Nanobody binding to a phage protein of the HK97 gp10 family

A tryptophan on a beta strand, close to several helical leucines, marks the binding site on the target, a phage protein of the HK97 gp10 family from Paracoccaceae. All structures and binding effects here are computed rather than measured, and experiments might show otherwise.

The target sequence, possibly one domain of the protein, is: MGVLDKIKLVEMSRKIKPNATQQRRAKLVEQLQEQLKMAEALLNGTTHERTKSTWAKDAEGNRVRVQKPVRVRAWWEVAGNAVQFGLRYGAVPLQLQPGKSAVEVAKLAELPAVIKLLIAAAEAGEMDAAIAGMMAKRGPKEKAVAAQ

The starting nanobody is: QVQLQESGGGLVAAGGSLRLSCAASGNTSYIIQMGWYRQAPGKERELVASISLLGNTKYADSVKGRFTISRDNAKNTVYLAMASLKPEDTAVYYCAAQIFLGGRYYGGGVGTYKYWGQGTQVTVSS

Predicted complex (target, then binder):
């Protein structure tokens, strides 16, 4: 008869963790969101800067936290009259099709809209297979399995 | 490699109106922002109005409600409609454009350049 009867109560599972696919998807979306902020800042005549917290030593040799600017590289490059936006996962080109890791954008002004489409696609899982394929080429786990 | 050509300056009575134009030519495909600055004798150059590629505007407090900036992206031209002019508006008005010339971009504005017109005199008589 109480409100709690309308919901399913379960024991917290120690094995319920975000899977690697969700973590990888979230990383790509975060990178794309920063690219979007940079593109929007550029097109509005403003700037987007990122800082990081890092350790440094003061004049007395003590370790202190400081904020240092990080110069973020845009994934786009202008070629002639067109803009190419290069997909990356971390620092590595992300191929959505074999040999194809770039999106052609007709005009610089269209870049935010294109990045928003890429974010939506990433959030929907449409890039998960490309990320997984890239990660499979890197894994030492594949060497262990093959040695069996 | 960008040229900015101002027009529309001149002498006008207080309370009058003028319309400035600035046409950009050359490598203009990536004009990020255009705007107007002014410099009166003995004073520093100050922003009057600017408009971004996406249409966002900024105005100096001294001109809000009297001046309107607009932009025709197809013609790479910016306009400044000046109404209710005051003697204090007397200055040389400079067109400025912020341009991304292409190549690689980094956050913080690296890869953009600012260009200036030659200026046009606006004189508001009492």
């Amino acid at each position: 008869m109480g409100v709690l009867d309308k919901i399913k109560l379960v024991e917290m599972s120690r094995k319920i963790k975000p899977n690697a696919t969700q973590q990888r998807r979230a990383k790509l979306v975060e990178q794309l969101q920063e690219q979007l902020k940079m593109a929007e800042a550029l097109l509005n005549g403003t700037t987007h800067e990122r800082t990081k917290s890092t350790w440094a030593k003061d004049a007395e040799g003590n370790r202190v936290r400081v904020q240092k600017p990080v110069r973020v590289r845009a994934w786009w490059e202008v070629a002639g009259n067109a803009v190419q936006f290069g997909l990356r996962y971390g620092a590595v080109p992300l191929q959505l099709q074999p040999g194809k890791s770039a999106v052609e954008v007709a005009k610089l002004a269209e870049l935010p809209a294109v990045i928003k489409l890429l974010i939506a696609a990433a959030e929907a899982g449409e890039m998960d297979a490309a990320i997984a394929g890239m990660m499979a080429k890197r894994g030492p786990k594949e060497k262990a399995v093959a040695a069996q | 490699q960008v040229q900015l050509q101002e027009s529309g300056g001149g002498l006008v009575a207080a309370g009058g109106s003028l319309r400035l134009s600035c046409a950009a030519s050359g490598n203009t495909s990536y004009i990020i922002q255009m705007g107007w600055y002014r410099q009166a004798p003995g004073k520093e150059r100050e922003l009057v109005a600017s408009i971004s590629l996406l249409g966002n505007t900024k105005y100096a407090d001294s001109v809000k409600g009297r001046f309107t900036i607009s932009r025709d992206n197809a013609k790479n031209t910016v306009y400044l409609a000046m109404a209710s002019l005051k003697p204090e508006d007397t200055a040389v008005y400079y067109c400025a454009a912020q341009i991304f010339l292409g190549g690689r971009y980094y956050g913080g504005g690296v890869g953009t350049y600012k260009y200036w017109g030659q200026g046009t005199q606006v004189t508001v008589s009492s």

Numbering is sequential along each chain and follows no antibody scheme. Each candidate changes binder residues in the working design, the best one so far.

The first candidate combines I32T, S52G and G108D. I32 in CDR1 rests against target L42 and L43, S52 in CDR2 hydrogen-bonds to target N44, and G108 in CDR3 pairs backbones with target H48. Predicted binding is far weaker than that of the working design. No reliable pose emerges, so the new contacts are unknown, though a polar threonine may suit the leucines poorly.

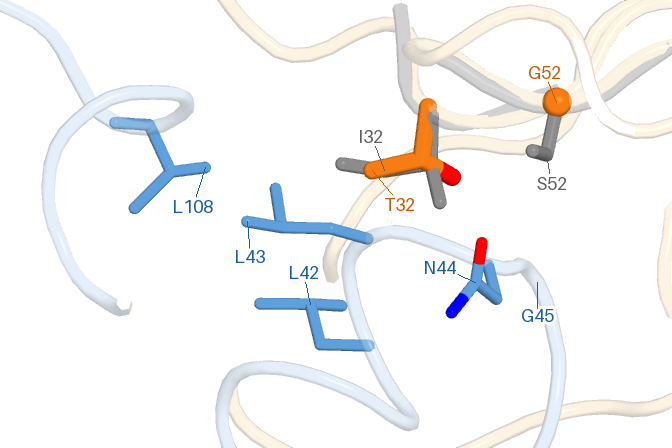
I32T and S52G are overlaid on the earlier pose near target L42, L43 and N44, with old side chains gray, new ones orange and target residues blue. Throughout, dashed lines are the polar contacts of just the one model drawn; the text counts only contacts that most of the models share.

The next changes are S52D, Y105K and G109S. S52 bonds to target N44, while in CDR3 Y105 lies against target L42, A74 and W76, and G109 grazes target T47. This variant is predicted to bind much less strongly. Its placement is uncertain, but exchanging an aromatic ring for a charge on a nonpolar patch could be costly.

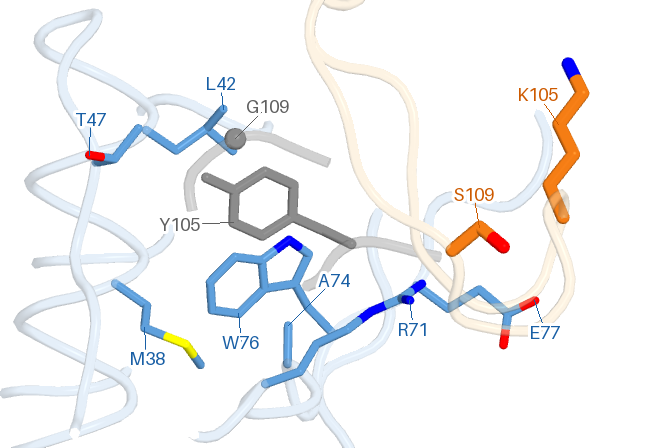
Y105K and G109S are overlaid on the earlier pose near target L42, T47, A74 and W76.

G102I, G103A and R104D alter consecutive CDR3 residues. G102 brushes target V78, G103 bonds to its backbone, and R104 forms a salt bridge with target E77 while lying against the like-charged R73. The variant shows greatly reduced predicted binding. It has no dependable pose, and lost glycine flexibility or an acid facing E77 are possible causes.

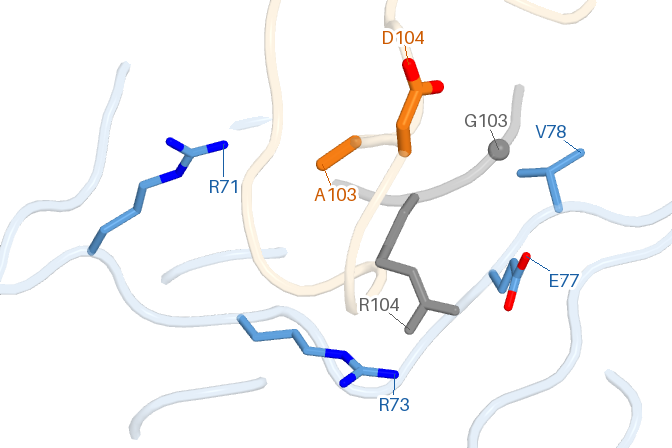
R104D and G103A are overlaid on the earlier pose near target R73, E77 and V78.

G102L and G103E replace the same glycines beside target V78 while keeping R104. With these in place, modelled binding falls sharply. The contacts are unresolved, but the loss occurs with the arginine retained, suggesting that at least one glycine matters to the loop's shape.

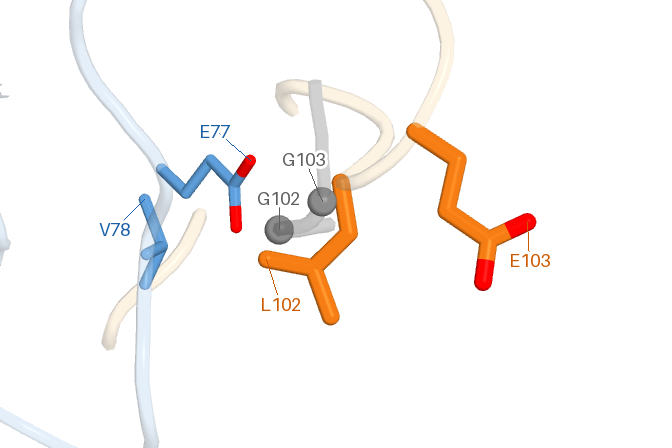
G103E and G102L are shown with target E77 and V78.

Another candidate carries L54A, R104G and G109L. L54 in CDR2 touches target L43 and N44, R104 pairs with target E77, and G109 skims target T47. In predicted binding, this is a step backward from the working design. No pose is clear enough to tie the loss to either shortened side chain or to the added leucine.

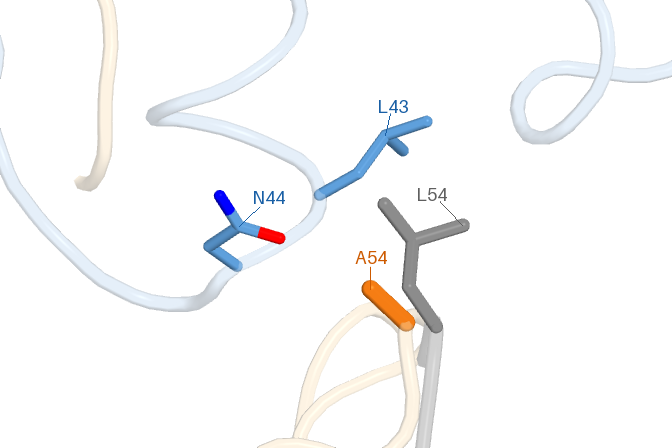
L54A is shown with target L43 and N44.

L54F, Y105V and G108L come next. L54 meets target L43 and N44, Y105 covers target L42, A74 and W76, and G108 bonds to the backbone of target H48. Computed binding is far weaker than the working design's. The complex is poorly defined; valine may be too short to replace the ring, or leucine may restrict the loop.

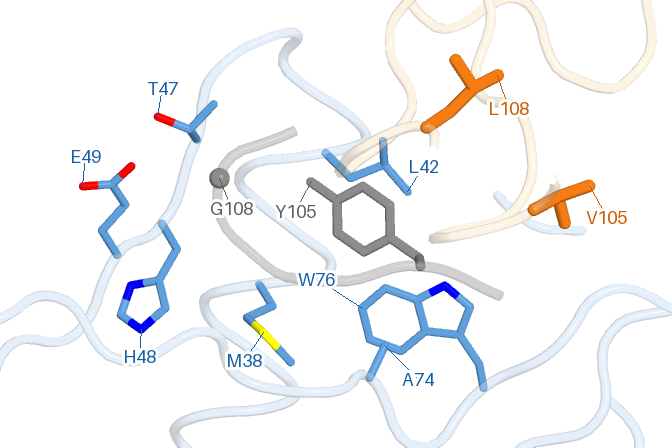
Y105V and G108L are overlaid on the earlier pose near target L42, H48, A74 and W76.

L53I is paired with Y106R. L53 in CDR2 touches target A109 and bonds to the backbone of target L43, while Y106 in CDR3 lies against target R71 and R73. The variant is expected to bind much less strongly. Without a trustworthy pose, repulsion among the arginines and a poor fit of the beta-branched isoleucine both remain conjectures.

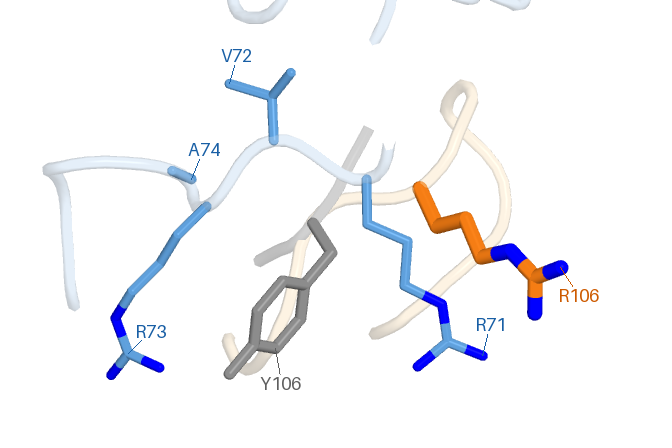
Y106R is shown with target R71, V72 and R73.

I32Y, R104Q and G107T replace residues that contact, respectively, target L42 and L43, target R73 and E77, and the backbone of target V72. The variant shows reduced binding in the prediction. It cannot be placed reliably, leaving the cause open, although tyrosine might crowd the leucines.

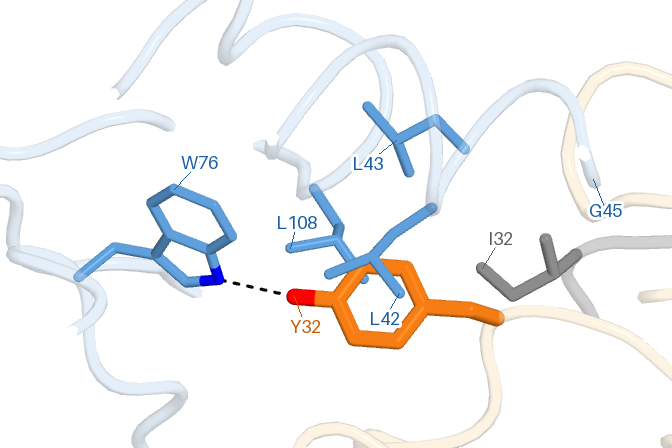
I32Y is shown with target L42, L43, W76 and L108.

G103H and G108L add side chains to glycines that pair with the backbones of target V78 and H48. With both in place, predicted binding drops steeply. No settled pose results, perhaps because bulk at these positions hinders close approach of the two backbones.

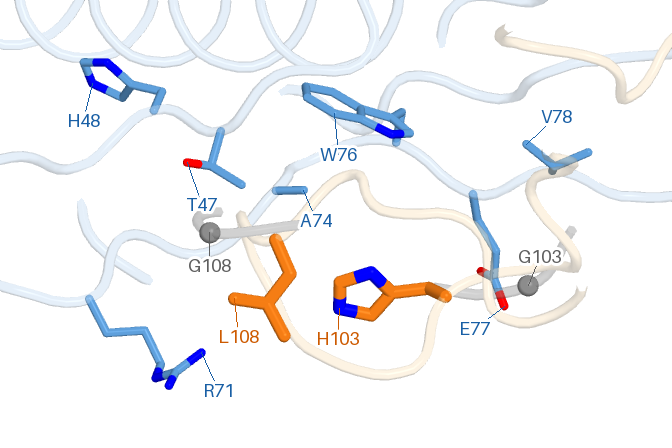
G103H and G108L are shown with target H48, E77 and V78.

S52Y and F100Y introduce two tyrosines. S52 hydrogen-bonds to target N44, and F100 in CDR3 sits against target V78 and L108. In predicted binding, the pair is an improvement, and it enters the working design. Y52 trades the serine's hydrogen bond for packing across target L43, N44 and G45. Y100 keeps the phenylalanine's partners, adds target L42 and W76, and hydrogen-bonds to W76. Elsewhere, binder Y30 gains contact with target A82 and binder L53 packs against target L43, while binder I32 loosens from target L42. Broader packing and a polar group suited to the tryptophan may explain the gain, but the two changes cannot be credited separately.

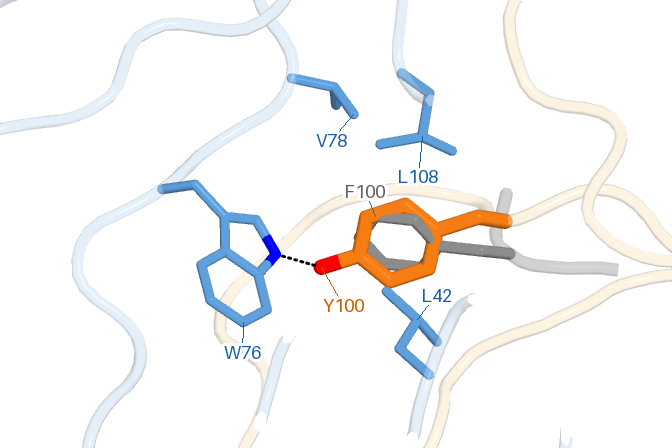
F100Y is shown with target L42, W76, V78 and L108.

L53F, R104N and Y106R are made on this new background. L53 now nestles among target L43, L108 and A109, whereas R104 merely lies near target R73 and Y106 grazes target R71 and V72. Predicted binding is far weaker than that of the working design. The pose is unresolved. Both candidates that alter L53 alongside Y106R fare badly, so either position could be responsible.

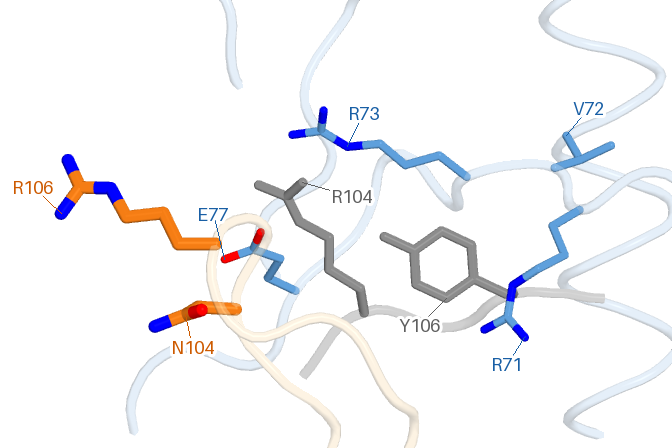
Y106R and R104N are overlaid on the earlier pose near target R71, R73 and E77.

The next candidate has Y30P, L54I and R104M. Y30 in CDR1 covers target V78, G80, N81 and A82, bonding to the backbones of G80 and A82. L54 touches target E40, L43 and N44, and R104 sits near target R73. The variant is predicted to bind less strongly. P30 reaches only target V78 and L108, I54 exchanges target E40 for A109, and M104 has no lasting partner. Lost contact with the target loop around N81 may contribute, as may a lost bond between binder G55 and target N44.

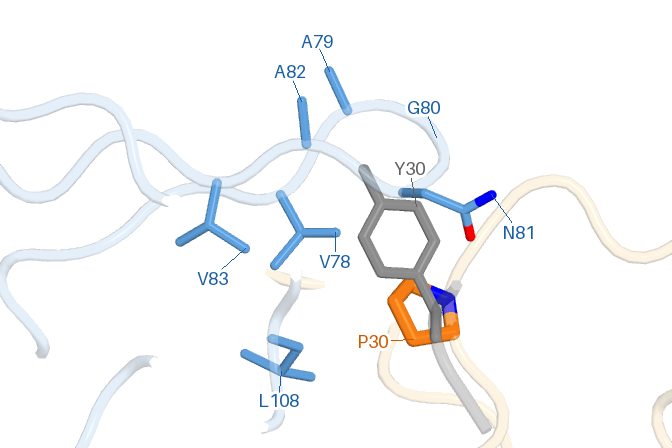
Y30P is shown with target V78, G80, N81, A82 and L108.

G55A and G103F replace a CDR2 glycine whose backbone bonds to target N44 and a CDR3 glycine that now lacks a stable contact. The variant shows much reduced computed binding. F103 reaches target M38 and A74, but binder A55 and N56 both lose their backbone bonds to target N44. The added packing apparently cannot offset a disturbed CDR2 turn, or the phenylalanine may itself strain CDR3.

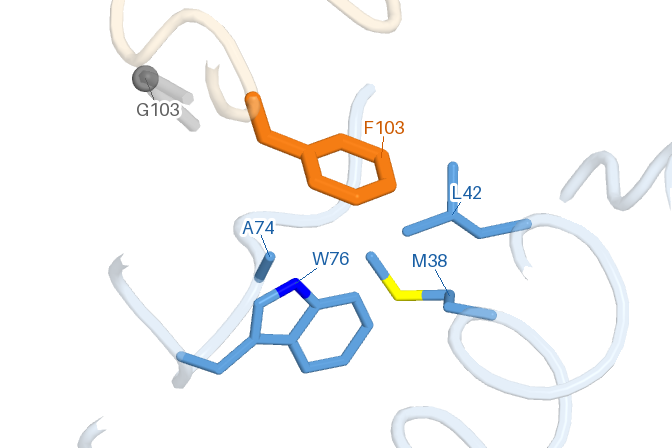
G103F is shown near target M38 and A74, with the old binder overlaid on the new pose.

L54Y, G55L and Y105L follow. L54 lies against target E40, L43 and N44, G55 bonds to N44, and Y105 now only skims target V72, R73 and A74. With these changes, modelled binding falls a long way. No credible pose is available, though a need for glycine at binder position 55 would fit both substitutions tried there.

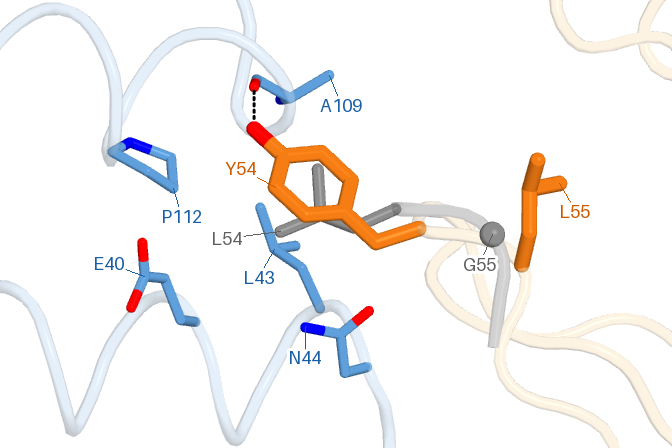
L54Y and G55L are shown with target E40, L43 and N44.

Y30L, I32L and L101V all install aliphatic side chains. Y30 spans target V78 and G80 through A82, I32 only lightly touches target L42, L43 and L108, and L101 in CDR3 brushes target V78. The set is a predicted improvement in binding and is carried forward. L32 now packs against all three target leucines. L30 retains target V78, N81 and A82 without the tyrosine's hydrogen bonds, and V101 remains marginal. Binder N27 and S29 gain packing against target N81 and K107, respectively. A closer fit of CDR1 is a plausible reason, although no single change is isolated.

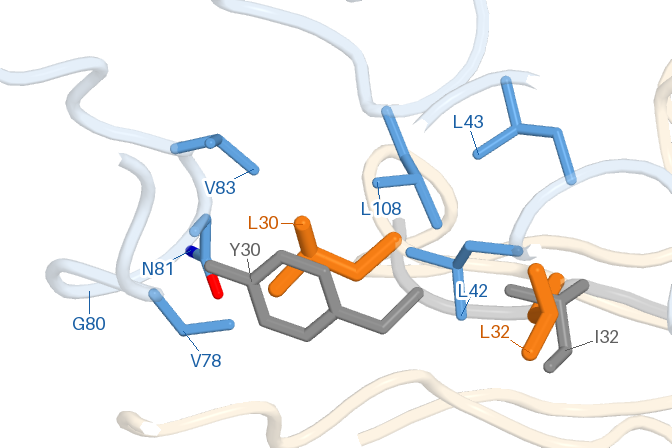
Y30L and I32L are shown with target L42, L43, V78, N81 and L108.

L54G and R104E remove the leucine lying against target E40, L43 and N44 and reverse a charge that just reaches target R73. Predicted binding is about on par with that of the working design, which is retained. G54 keeps the backbone bond to target L43, E104 makes no persistent contact, and binder L32 loses its packing against L43. Neither original side chain appears essential in this background.

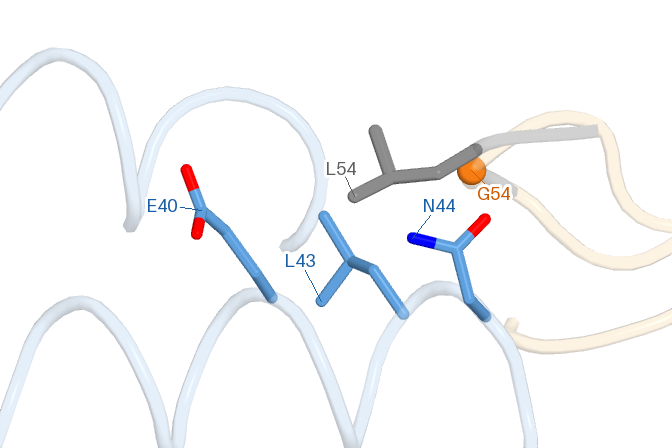
L54G is shown with target E40, L43 and N44.

S29D, L53Y and Y106E span all three CDRs. S29 touches target K107 and bonds to the backbones of target N81 and L108. L53 sits among target L43, L108 and A109, and Y106 grazes target R71 and V72. The variant is expected to bind less strongly. D29 loses the N81 bond, Y53 packs only against A109, and E106 brushes target R73. Binder L30 also slips from target V78 and A82, so looser seating of CDR1 and CDR2 may underlie the loss.

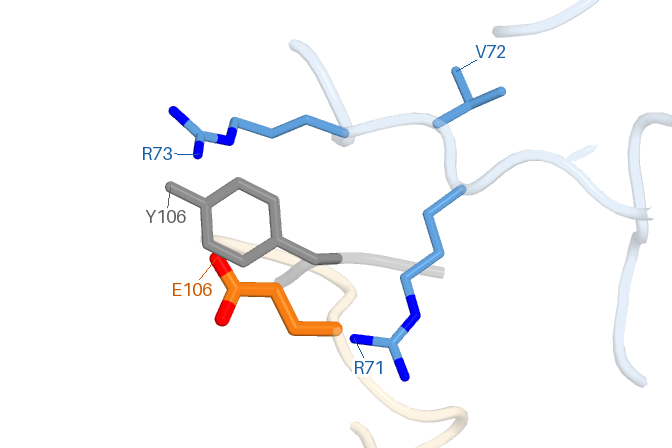
Y106E is shown with target R71, V72 and R73.

L30H is combined with R104E. L30 rests on target V78, N81 and A82, while R104 scarcely meets target R73. The variant shows greatly reduced predicted binding. H30 keeps the leucine's partners and adds a bond to the backbone of target G80, and E104 stays peripheral. However, binder N27, S29 and L32 lose packing against target N81, K107 and L108, respectively. Since R104E is tolerated alongside L54G, the polar histidine may be unsettling CDR1, though it is not tested alone.

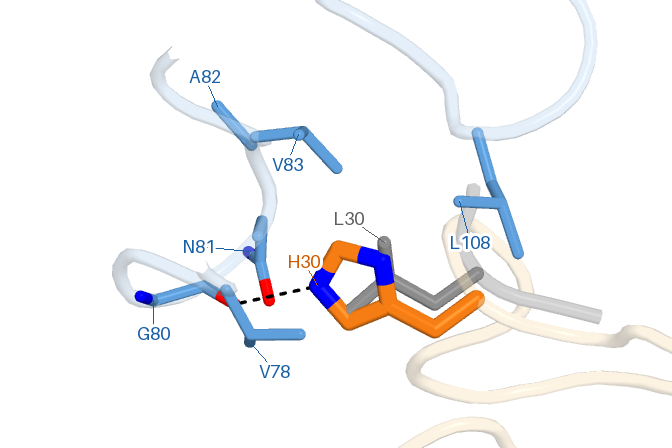
L30H is shown with target V78, G80, N81 and A82.

The best design overall carries Y30L, I32L, S52Y, F100Y and L101V. It is predicted to bind far better than the starting nanobody, with a confidently modelled interface.

Its sequence is: QVQLQESGGGLVAAGGSLRLSCAASGNTSLILQMGWYRQAPGKERELVASIYLLGNTKYADSVKGRFTISRDNAKNTVYLAMASLKPEDTAVYYCAAQIYVGGRYYGGGVGTYKYWGQGTQVTVSS

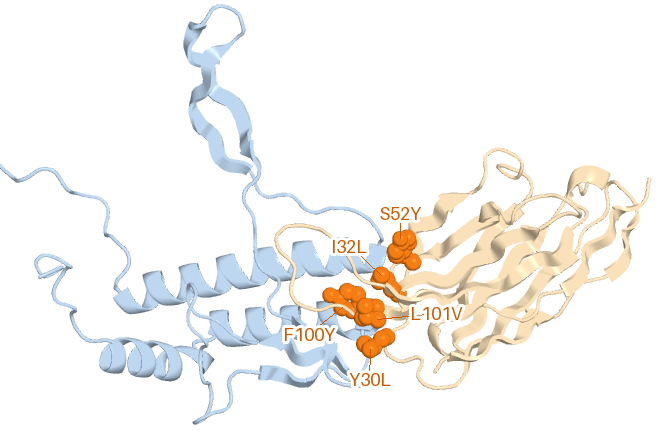
The whole final complex has the target in pale blue and the binder in pale orange, with side chains that differ from the start as orange spheres.

The predictions favor a binder that covers the nonpolar surface formed by target L42, L43, W76, V78 and L108. Leucines at binder positions 30, 32 and 53 suit this surface, together with a tyrosine at 52 lying across target L43 to G45 and a tyrosine at 100 that both packs against and hydrogen-bonds to target W76. Polar contacts secure the edges, with binder S29 bonding to the backbones of target N81 and L108, and binder G55 and N56 bonding to target N44. The side chains at binder positions 54 and 104 appear more dispensable.

The predictions disfavor combinations that put proline or histidine at binder position 30, put an aromatic ring at 53, or replace G55, G103, G108, Y105 or Y106, although these changes are only ever assessed alongside others. They favor keeping CDR1 and CDR2 closely seated over gaining an extra contact at the expense of its neighbors.